# Antibody Fv variants against an AsmA family protein

The target is an AsmA family protein from Alphaproteobacteria.

Target sequence: MSRAAQSSAPRPLGPPAARFRTQIDAAIVDGVNISDMTLRLTLTDLTKLKRDATVPLADISFTGGVMRYLGVKVEQGGVTESVLDRGAA

Starting Fv, numbered sequentially along each chain: VH: EVQLVQSGAEVKKPGSSVKVSCKASGYTSTDYFIHWVRQAPGQGLEWIGEIHPELVEIKYNQKFKDRATLTVDKSTSTAYMELSSLRSEDTAVYYCARDNDYLFGQVLAVWGQGTLVTVSS VL: DIQMTQSPSSVSASVGDRVTITCKASQSIGSRLAWYQQKPGKSPKLLIYKASTLQSGVPSRFSDSGSGTDFTLTISSLQPEDFATYFCQQFYSKPLTFGGGTKVEIK

Computed backbone of the complex, before any changes:
């Protein structure tokens, strides 16, 4: 399936907090270490995550100036769509 | 050093408009909302609204929606607040403030020095 | 809009006293509350957010507690430089709203 032919792939449904909790949980089930994961968020999704009043404050932290959601490092930019990077060797 | 530097004090007549500037430095200004808050003499703080320079998302306190206009100039890292149809009760110090990239939205971590706007005939 | 009610409106205390300021929200805001200090002629300064997270450079004598609708700011041992007005602010929903302020005066 060619990604180039569908530059406007369907938008993910739901707020970023819920979408990425699901993906992080799935990655953990697949044996991926949380420390290997990075959430690479668009500015829009990062803004929504930061402002989502339904997210328990315990689920977000800032260790060493690095934002984490559910223990996963959060980075802004470098992507056209937000992704969970499971890490690579 | 992160700084917000505002334009100088203004004296205005009722019915006129004022435009206050807020120049950002020491950080990537397109990454954060800029908020505007005012404080009338001897009074508490009142949120006017917010603007995101890159997303161009704007939200106003309903009280000010018909009279306040928030804009940004990304090339100069400067935000503006314009308040029209001024009345004497608009006499206040007007602050710009940036929210915090560590916070969960809307905590005002960096404040400008304030701009006194006096409305008198 | 969420109304924030602070009390007392002012307090006089001596250096070394424990000072407690309360803030009540008109509806639950979880823990989404921040505290600011404002000295005469100056801009507000962020003290505490996310219920107990001190802003960098804020002395440890400042603390807060509470969740839901009832919150407190405590200065455990008042210092001369703590003469100021203190405001709470909810960041649960827009418009952002502030308490009316509590002026702390040193005897």
């Amino acid at each position: 399936m060619s990604r180039a032919a569908q530059s406007s792939a369907p938008r993910p449904l739901g707020p970023p907090a819920a979408r990425f909790r699901t993906q992080i949980d799935a990655a953990i089930v697949d044996g991926v270490n949380i420390s290997d994961m990075t959430l690479r968020l668009t500015l829009t999704d990062l803004t929504k995550l930061k402002r989502d009043a339904t997210v328990p404050l315990a689920d977000i932290s800032f260790t060493g100036g690095v934002m984490r959601y559910l223990g996963v490092k959060v980075e802004q930019g470098g992507v056209t769509e937000s992704v969970l990077d499971r890490g690579a060797a | 050093e992160v700084q917000l530097v505002q334009s100088g004090a203004e004296v205005k007549k009722p019915g006129s408009s004022v435009k206050v500037s807020c120049k950002a430095s020491g950080y990537t200004s397109t990454d954060y909302f800029i908020h505007w808050v005012r404080q009338a003499p001897g009074q508490g703080l009142e949120w006017i609204g917010e603007i995101h320079p890159e997303l161009v998302e704007i939200k106003y306190n309903q009280k000010f929606k018909d009279r306040a206009t928030l804009t940004v100039d990304k090339s100069t890292s400067t935000a503006y607040m314009e308040l029209s149809s001024l009345r004497s009760e608009d006499t206040a110090v007007y602050y710009c403030a940036r929210d915090n990239d560590y916070l969960f939205g809307q905590v005002l971590a960096v404040w400008g020095q304030g701009t006194l706007v006096t409305v008198s005939s | 809009d969420i109304q924030m009610t602070q009390s007392p409106s002012s307090v006089s205390a001596s250096v070394g006293d424990r000072v407690t300021i309360t803030c009540k929200a008109s509806q639950s805001i979880g823990s989404r509350l921040a505290w600011y200090q404002q000295k005469p002629g100056k801009s507000p300064k962020l003290l505490i957010y996310k219920a107990s997270t001190l802003q960098s450079g804020v002395p440890s004598r400042f603390s807060d507690s509470g969740s839901g609708t009832d919150f407190t700011l405590t200065i455990s041992s008042l210092q001369p430089e703590d003469f100021a007005t203190y405001f709470c602010q909810q960041f649960y929903s827009k418009p952002l709203t502030f308490g009316g302020g509590t002026k702390v005066e040193i005897k």

Every structure and outcome here reflects a computed view of the interface, not a laboratory measurement.

## Heavy-chain loops at the target helix and Phe62

The first variant combines heavy Thr30Ile/Leu55Phe/Asp101Thr. In the starting heavy chain, Thr30 grazes target Leu43, Leu55 rests against target Leu43 and Thr47, and Asp101 makes a backbone hydrogen bond with target Lys50. Modelling the combination suggests poorer binding. No reliable pose emerges, and this variant alone cannot apportion the loss, so the starting Fv remains the parent sequence.

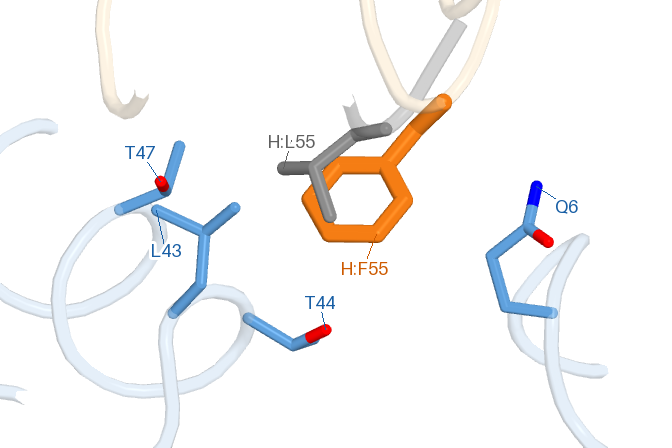
Heavy Leu55Phe near target Leu43, Thr44 and Thr47, with the old side chain gray, the new one orange and target residues blue. These views use one predicted model apiece and draw its polar contacts as dashes; the text follows the consensus of the predictions, so the two can differ.

Heavy Glu50Thr replaces a CDR-H2 residue that forms a salt bridge with target Arg51. With this mutation, the target is predicted to find the Fv a far looser partner. The bound arrangement is uncertain, but a short, neutral threonine presumably cannot replace the charge pair.

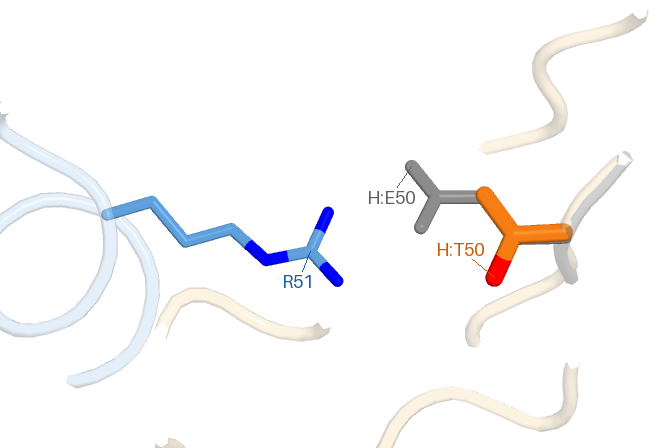
Heavy Glu50Thr, overlaid on the parent pose, beside target Arg51.

Heavy Tyr102Phe removes the hydroxyl from a CDR-H3 ring lying against target Phe62. Given this mutation, the variant is expected to roughly equal the parent sequence in binding. Phenylalanine keeps the same contact, suggesting that the hydroxyl contributes little. The mutation is not carried forward.

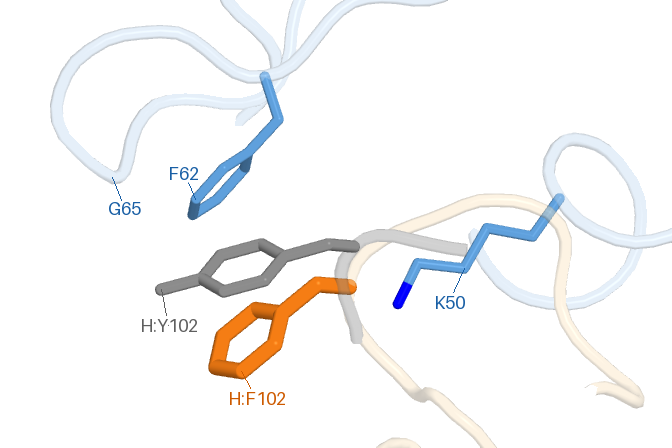
Heavy Tyr102Phe with target Lys50, Phe62 and Gly65.

Heavy Leu55Ser alters the CDR-H2 leucine that covers Leu43 and Thr47 on the target helix. In the prediction, the Fv bearing it greatly underperforms the parent sequence. It cannot be placed with confidence; a small, polar serine probably leaves this patch without a nonpolar partner.

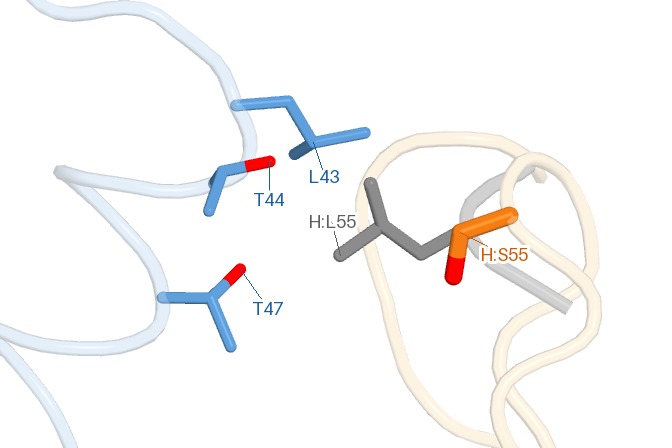
Heavy Leu55Ser, overlaid on the parent pose, with target Leu43, Thr44 and Thr47.

Heavy Glu50Trp puts a large aromatic group in place of the carboxylate paired with target Arg51. The computed verdict is a large loss, with no dependable pose. Tryptophan can stack against arginine, but here that possibility apparently does not offset the missing charge and added bulk.

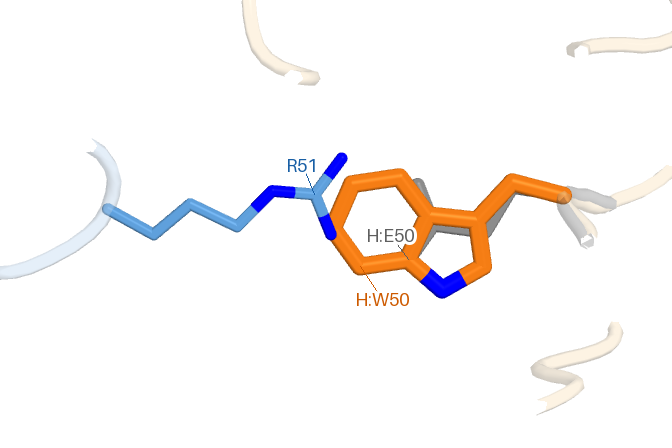
Heavy Glu50Trp, superposed on the parent pose, beside target Arg51.

Heavy Leu55Phe, now alone, enlarges the side chain touching target Leu43 and Thr47. Were the Fv to take it on, the predicted result would be a loss of binding. The new contacts are unresolved. The penalty is smaller than with serine, suggesting that nonpolar character helps but that leucine's shape fits better than a flat ring.

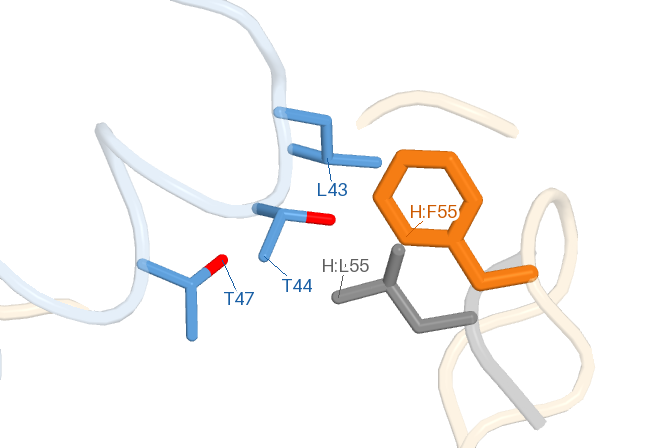
Heavy Leu55Phe with target Leu43, Thr44 and Thr47.

## CDR-L1 and the target loop around Ala53

Light Gly30Asn adds a side chain at a position with no consistent target contact. Modelling it suggests better binding, and the variant becomes the parent sequence. The asparagine hydrogen-bonds to the backbone of target Ala53, which probably explains the gain, since loops often leave peptide groups free for an amide partner. Elsewhere, heavy Leu55 gains contact with target Thr44, while heavy Tyr102 loses its packing against target Phe62.

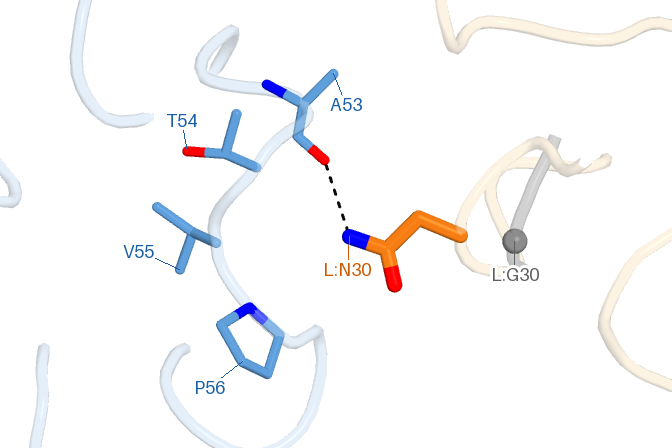
Light Gly30Asn with target Ala53, Thr54, Val55 and Pro56.

## Heavy-chain contacts from target Leu43 to Phe62

Heavy Glu50Trp/His52Asn/Gln106Ala changes three contacts together. Heavy Glu50 pairs with target Arg51, heavy Gln106 lies against the same arginine, and heavy His52 touches target Leu43. If these mutations are introduced, the Fv is expected to be a much looser partner. No trustworthy pose is obtained. Heavy Glu50Trp was very costly alone and may suffice to explain the result, leaving the other two effects unknown.

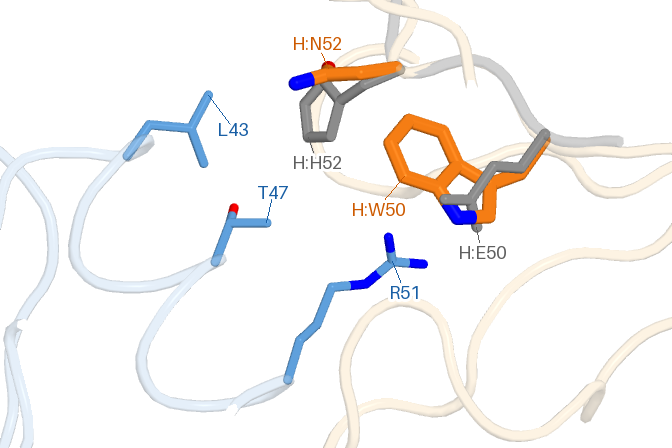
Heavy His52Asn and Glu50Trp, overlaid on the parent pose, with target Leu43, Thr47 and Arg51.

Heavy His52Pro replaces the imidazole that leans on target Leu43. Given this mutation, the variant is expected to fall far short of the parent sequence in binding. Its placement is uncertain, but proline removes that ring and a backbone NH, and may distort the loop carrying heavy Leu55.

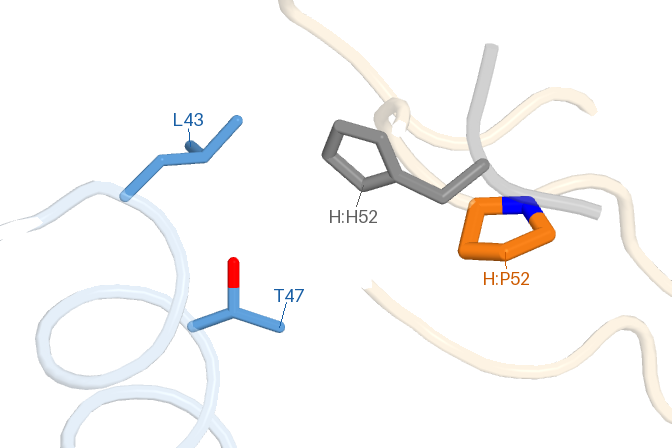
Heavy His52Pro with target Leu43 and Thr47.

Heavy Phe104Pro changes a CDR-H3 residue that sits against target Leu57 and Ile60. The Fv bearing it outperforms the parent sequence in the prediction, and the mutation is retained. Proline keeps the contact with target Leu57, while neighboring heavy Gly105 gains a backbone-to-backbone hydrogen bond with target Lys50. Its constrained ring plausibly favors a loop shape that presents this backbone to the target.

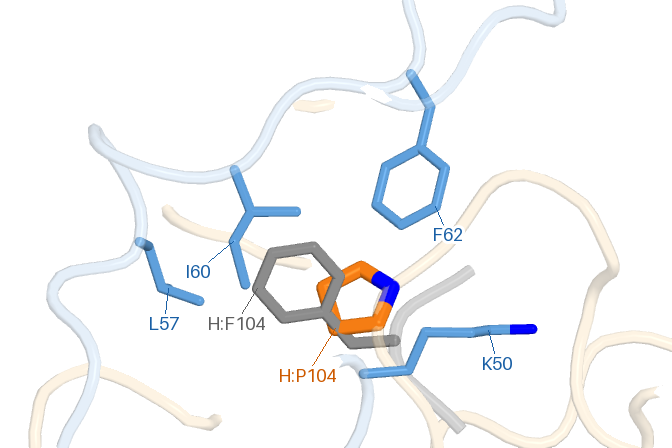
Heavy Phe104Pro with target Lys50, Leu57, Ile60 and Phe62.

Heavy Asp31Leu/Tyr102Asp/Leu103His spans CDR-H1 and CDR-H3. In the current parent sequence, heavy Asp31 touches target Leu43 and Leu46, hydrogen-bonds to target Thr47 and forms a salt bridge with target Lys50. Heavy Tyr102 contacts target Phe62 and Gly65, and heavy Leu103 brushes target Lys50 and Phe62. The computed verdict is a gain, and all three mutations are carried forward. Heavy Leu31 rests on target Leu43, while heavy Asp102 and His103 make only glancing contacts. Pairing two leucines may avoid the cost of desolvating an aspartate, but the contacts do not readily explain the gain, and no single mutation can be credited.

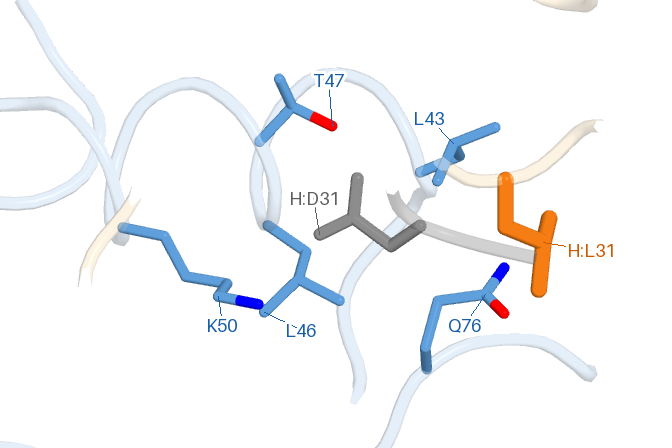
Heavy Asp31Leu with target Leu43, Leu46, Thr47 and Lys50.

Heavy Glu50Asp shortens the partner of target Arg51 by one methylene while keeping its charge. Were the Fv to adopt it, the predicted result would be a large loss of binding. The aspartate makes no stable target contact. Target Arg51 pairs instead with heavy Glu57 and loses contact with heavy Phe33, and heavy Leu31 leaves target Leu43. Together with the threonine and tryptophan variants, this suggests that the position needs both negative charge and glutamate's reach.

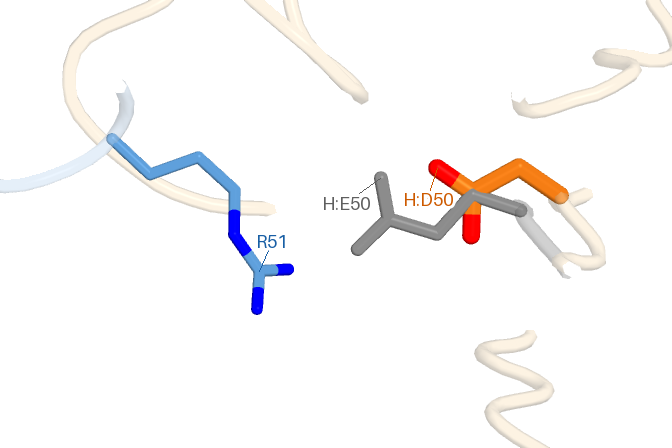
Heavy Glu50Asp beside target Arg51.

Heavy Pro104Asn replaces the proline, which now lies against target Leu57 and Phe62. Modelling it suggests much poorer binding. Asparagine only skims target Lys50, Arg51, Leu57 and Ile60. Heavy Asn100 and Gly105 lose their hydrogen bonds to target Lys50, as does heavy Gln106 to target Arg51. New contacts, including a salt bridge from heavy Asp99 to that arginine, evidently do not compensate. Since phenylalanine also served here, though less well than proline, the site probably favors nonpolar contact and benefits further from backbone restraint.

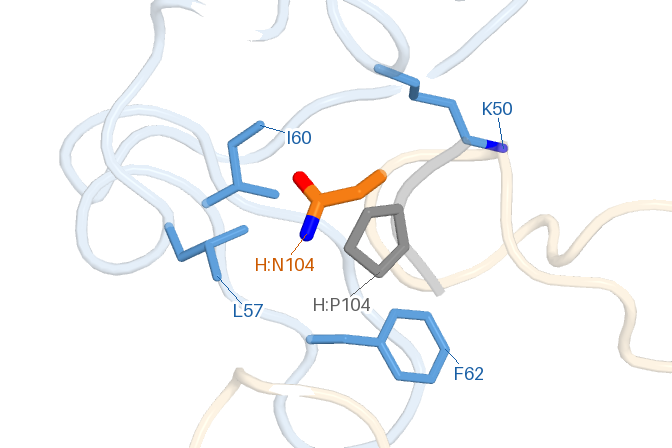
Heavy Pro104Asn with target Lys50, Leu57, Ile60 and Phe62.

Heavy His103Leu restores the starting residue where histidine lightly touches target Lys50 and Phe62. With this reversion, the target is predicted to find the Fv an essentially unchanged partner, and histidine stays. Leucine settles against target Lys50, Ile60 and Met67, and heavy Asp99 pairs with target Arg51, but the hydrogen bonds from heavy Asn100 and Gln106 disappear. These shifts may cancel out, and histidine seems unlikely to have driven the earlier three-mutation gain.

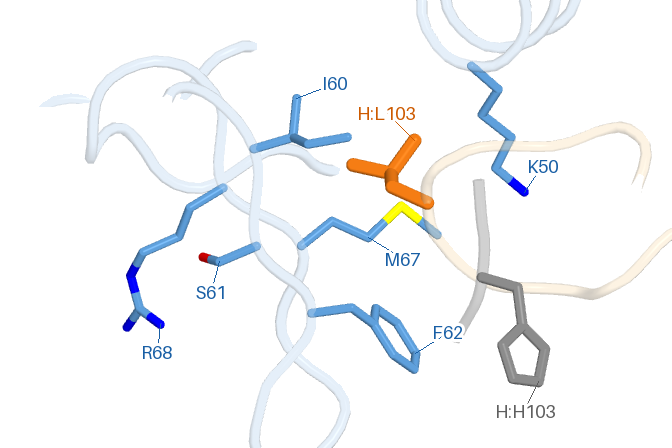
Heavy His103Leu with target Lys50, Ile60, Phe62 and Met67.

## CDR-L1 at the target loop and CDR-H2 at the helix

Light Arg32Ile replaces an arginine that hydrogen-bonds to the backbone of target Asp52, Ala53 and Val55 and lies against target Ala53 and Leu57. Given this mutation, the variant is expected to bind far less well than the parent sequence. Isoleucine keeps only the packing against target Ala53, and light Asn30 and light Lys50 also lose their bonds to the target backbone. The arginine therefore appears to organize neighboring contacts as well as making its own.

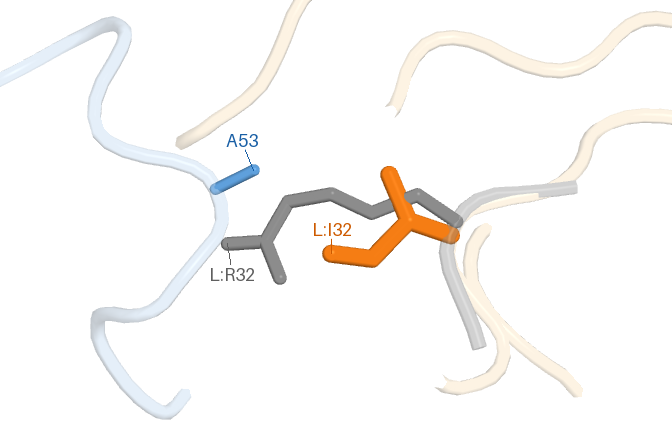
Light Arg32Ile beside target Ala53, with the parent Fv superposed on the variant's pose.

Light Arg32Asn substitutes a small amide for the same arginine, which spans the backbone of target Asp52, Ala53 and Val55. The Fv bearing it is predicted to underperform the parent sequence by a wide margin, and its pose is unresolved. Polarity alone seems insufficient, probably because asparagine lacks arginine's length and array of hydrogen-bond donors.

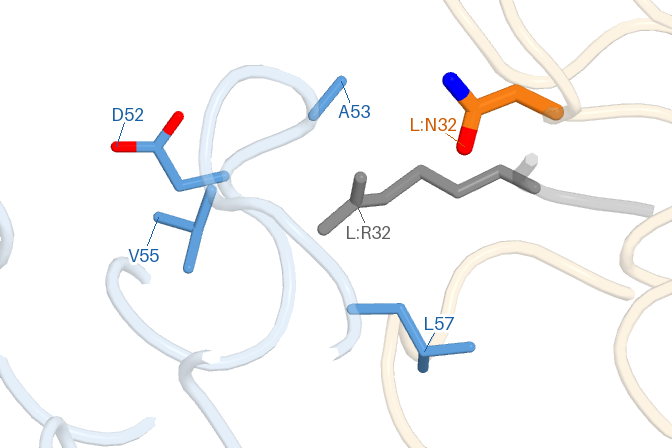
Light Arg32Asn with target Asp52, Ala53, Val55 and Leu57.

Heavy Leu55Phe is combined with light Asn30Ser/Ser31Lys. Beforehand, heavy Leu55 covers target Leu43, Thr44 and Thr47, light Asn30 bonds to the backbone of target Ala53, and light Ser31 grazes target Leu57. The computed verdict is a large loss, and the parent sequence stands. No reliable contacts can be assigned. Heavy Leu55Phe was unfavorable alone, and serine may be too short to keep the asparagine's bond, but the light-chain effects are not isolated.

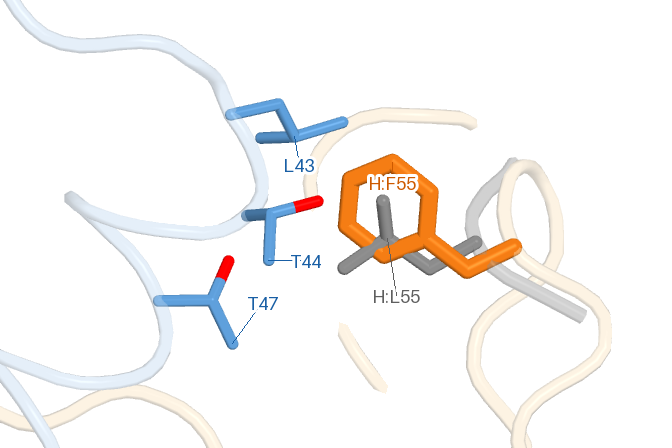
Heavy Leu55Phe, overlaid on the parent pose, with target Leu43, Thr44 and Thr47.

## The interface as a whole

The best design carries light Gly30Asn and heavy Asp31Leu/Tyr102Asp/Leu103His/Phe104Pro. It is predicted to bind far better than the starting Fv, and its interface is modelled with moderate confidence.

Final sequence: VH: EVQLVQSGAEVKKPGSSVKVSCKASGYTSTLYFIHWVRQAPGQGLEWIGEIHPELVEIKYNQKFKDRATLTVDKSTSTAYMELSSLRSEDTAVYYCARDNDDHPGQVLAVWGQGTLVTVSS VL: DIQMTQSPSSVSASVGDRVTITCKASQSINSRLAWYQQKPGKSPKLLIYKASTLQSGVPSRFSDSGSGTDFTLTISSLQPEDFATYFCQQFYSKPLTFGGGTKVEIK

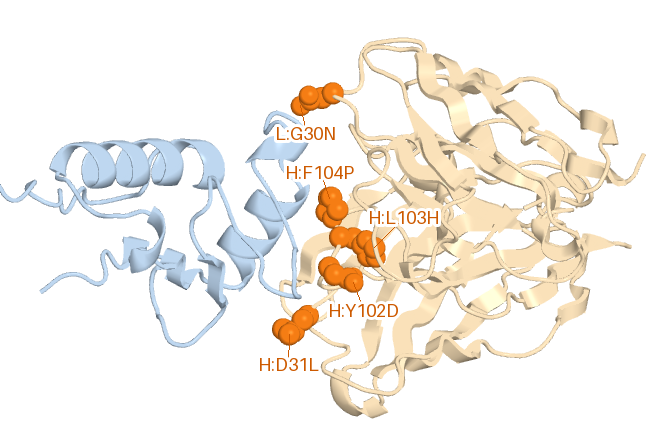
The final complex, with the target pale blue, the Fv pale orange and side chains that differ from the start as orange spheres.

The predictions favor a binder that meets target Arg51 with a glutamate at heavy position 50, flanked by heavy Phe33 and Gln106. Along the helix at target Leu43, Thr44 and Thr47, they favor leucine at heavy position 55, with heavy His52 alongside. The backbone of the target loop from Asp52 to Val55 is best served by hydrogen-bonding side chains, namely arginine at light position 32 and asparagine at light position 30. At heavy position 104, a compact, nonpolar proline suits target Leu57 and Phe62 and appears to help the adjacent backbone engage target Lys50.

Heavy positions 102 and 103 look comparatively tolerant. The predictions disfavor shortening or neutralizing heavy Glu50, replacing light Arg32 with a shorter residue, and introducing serine or phenylalanine at heavy position 55, proline at heavy position 52, or asparagine at heavy position 104.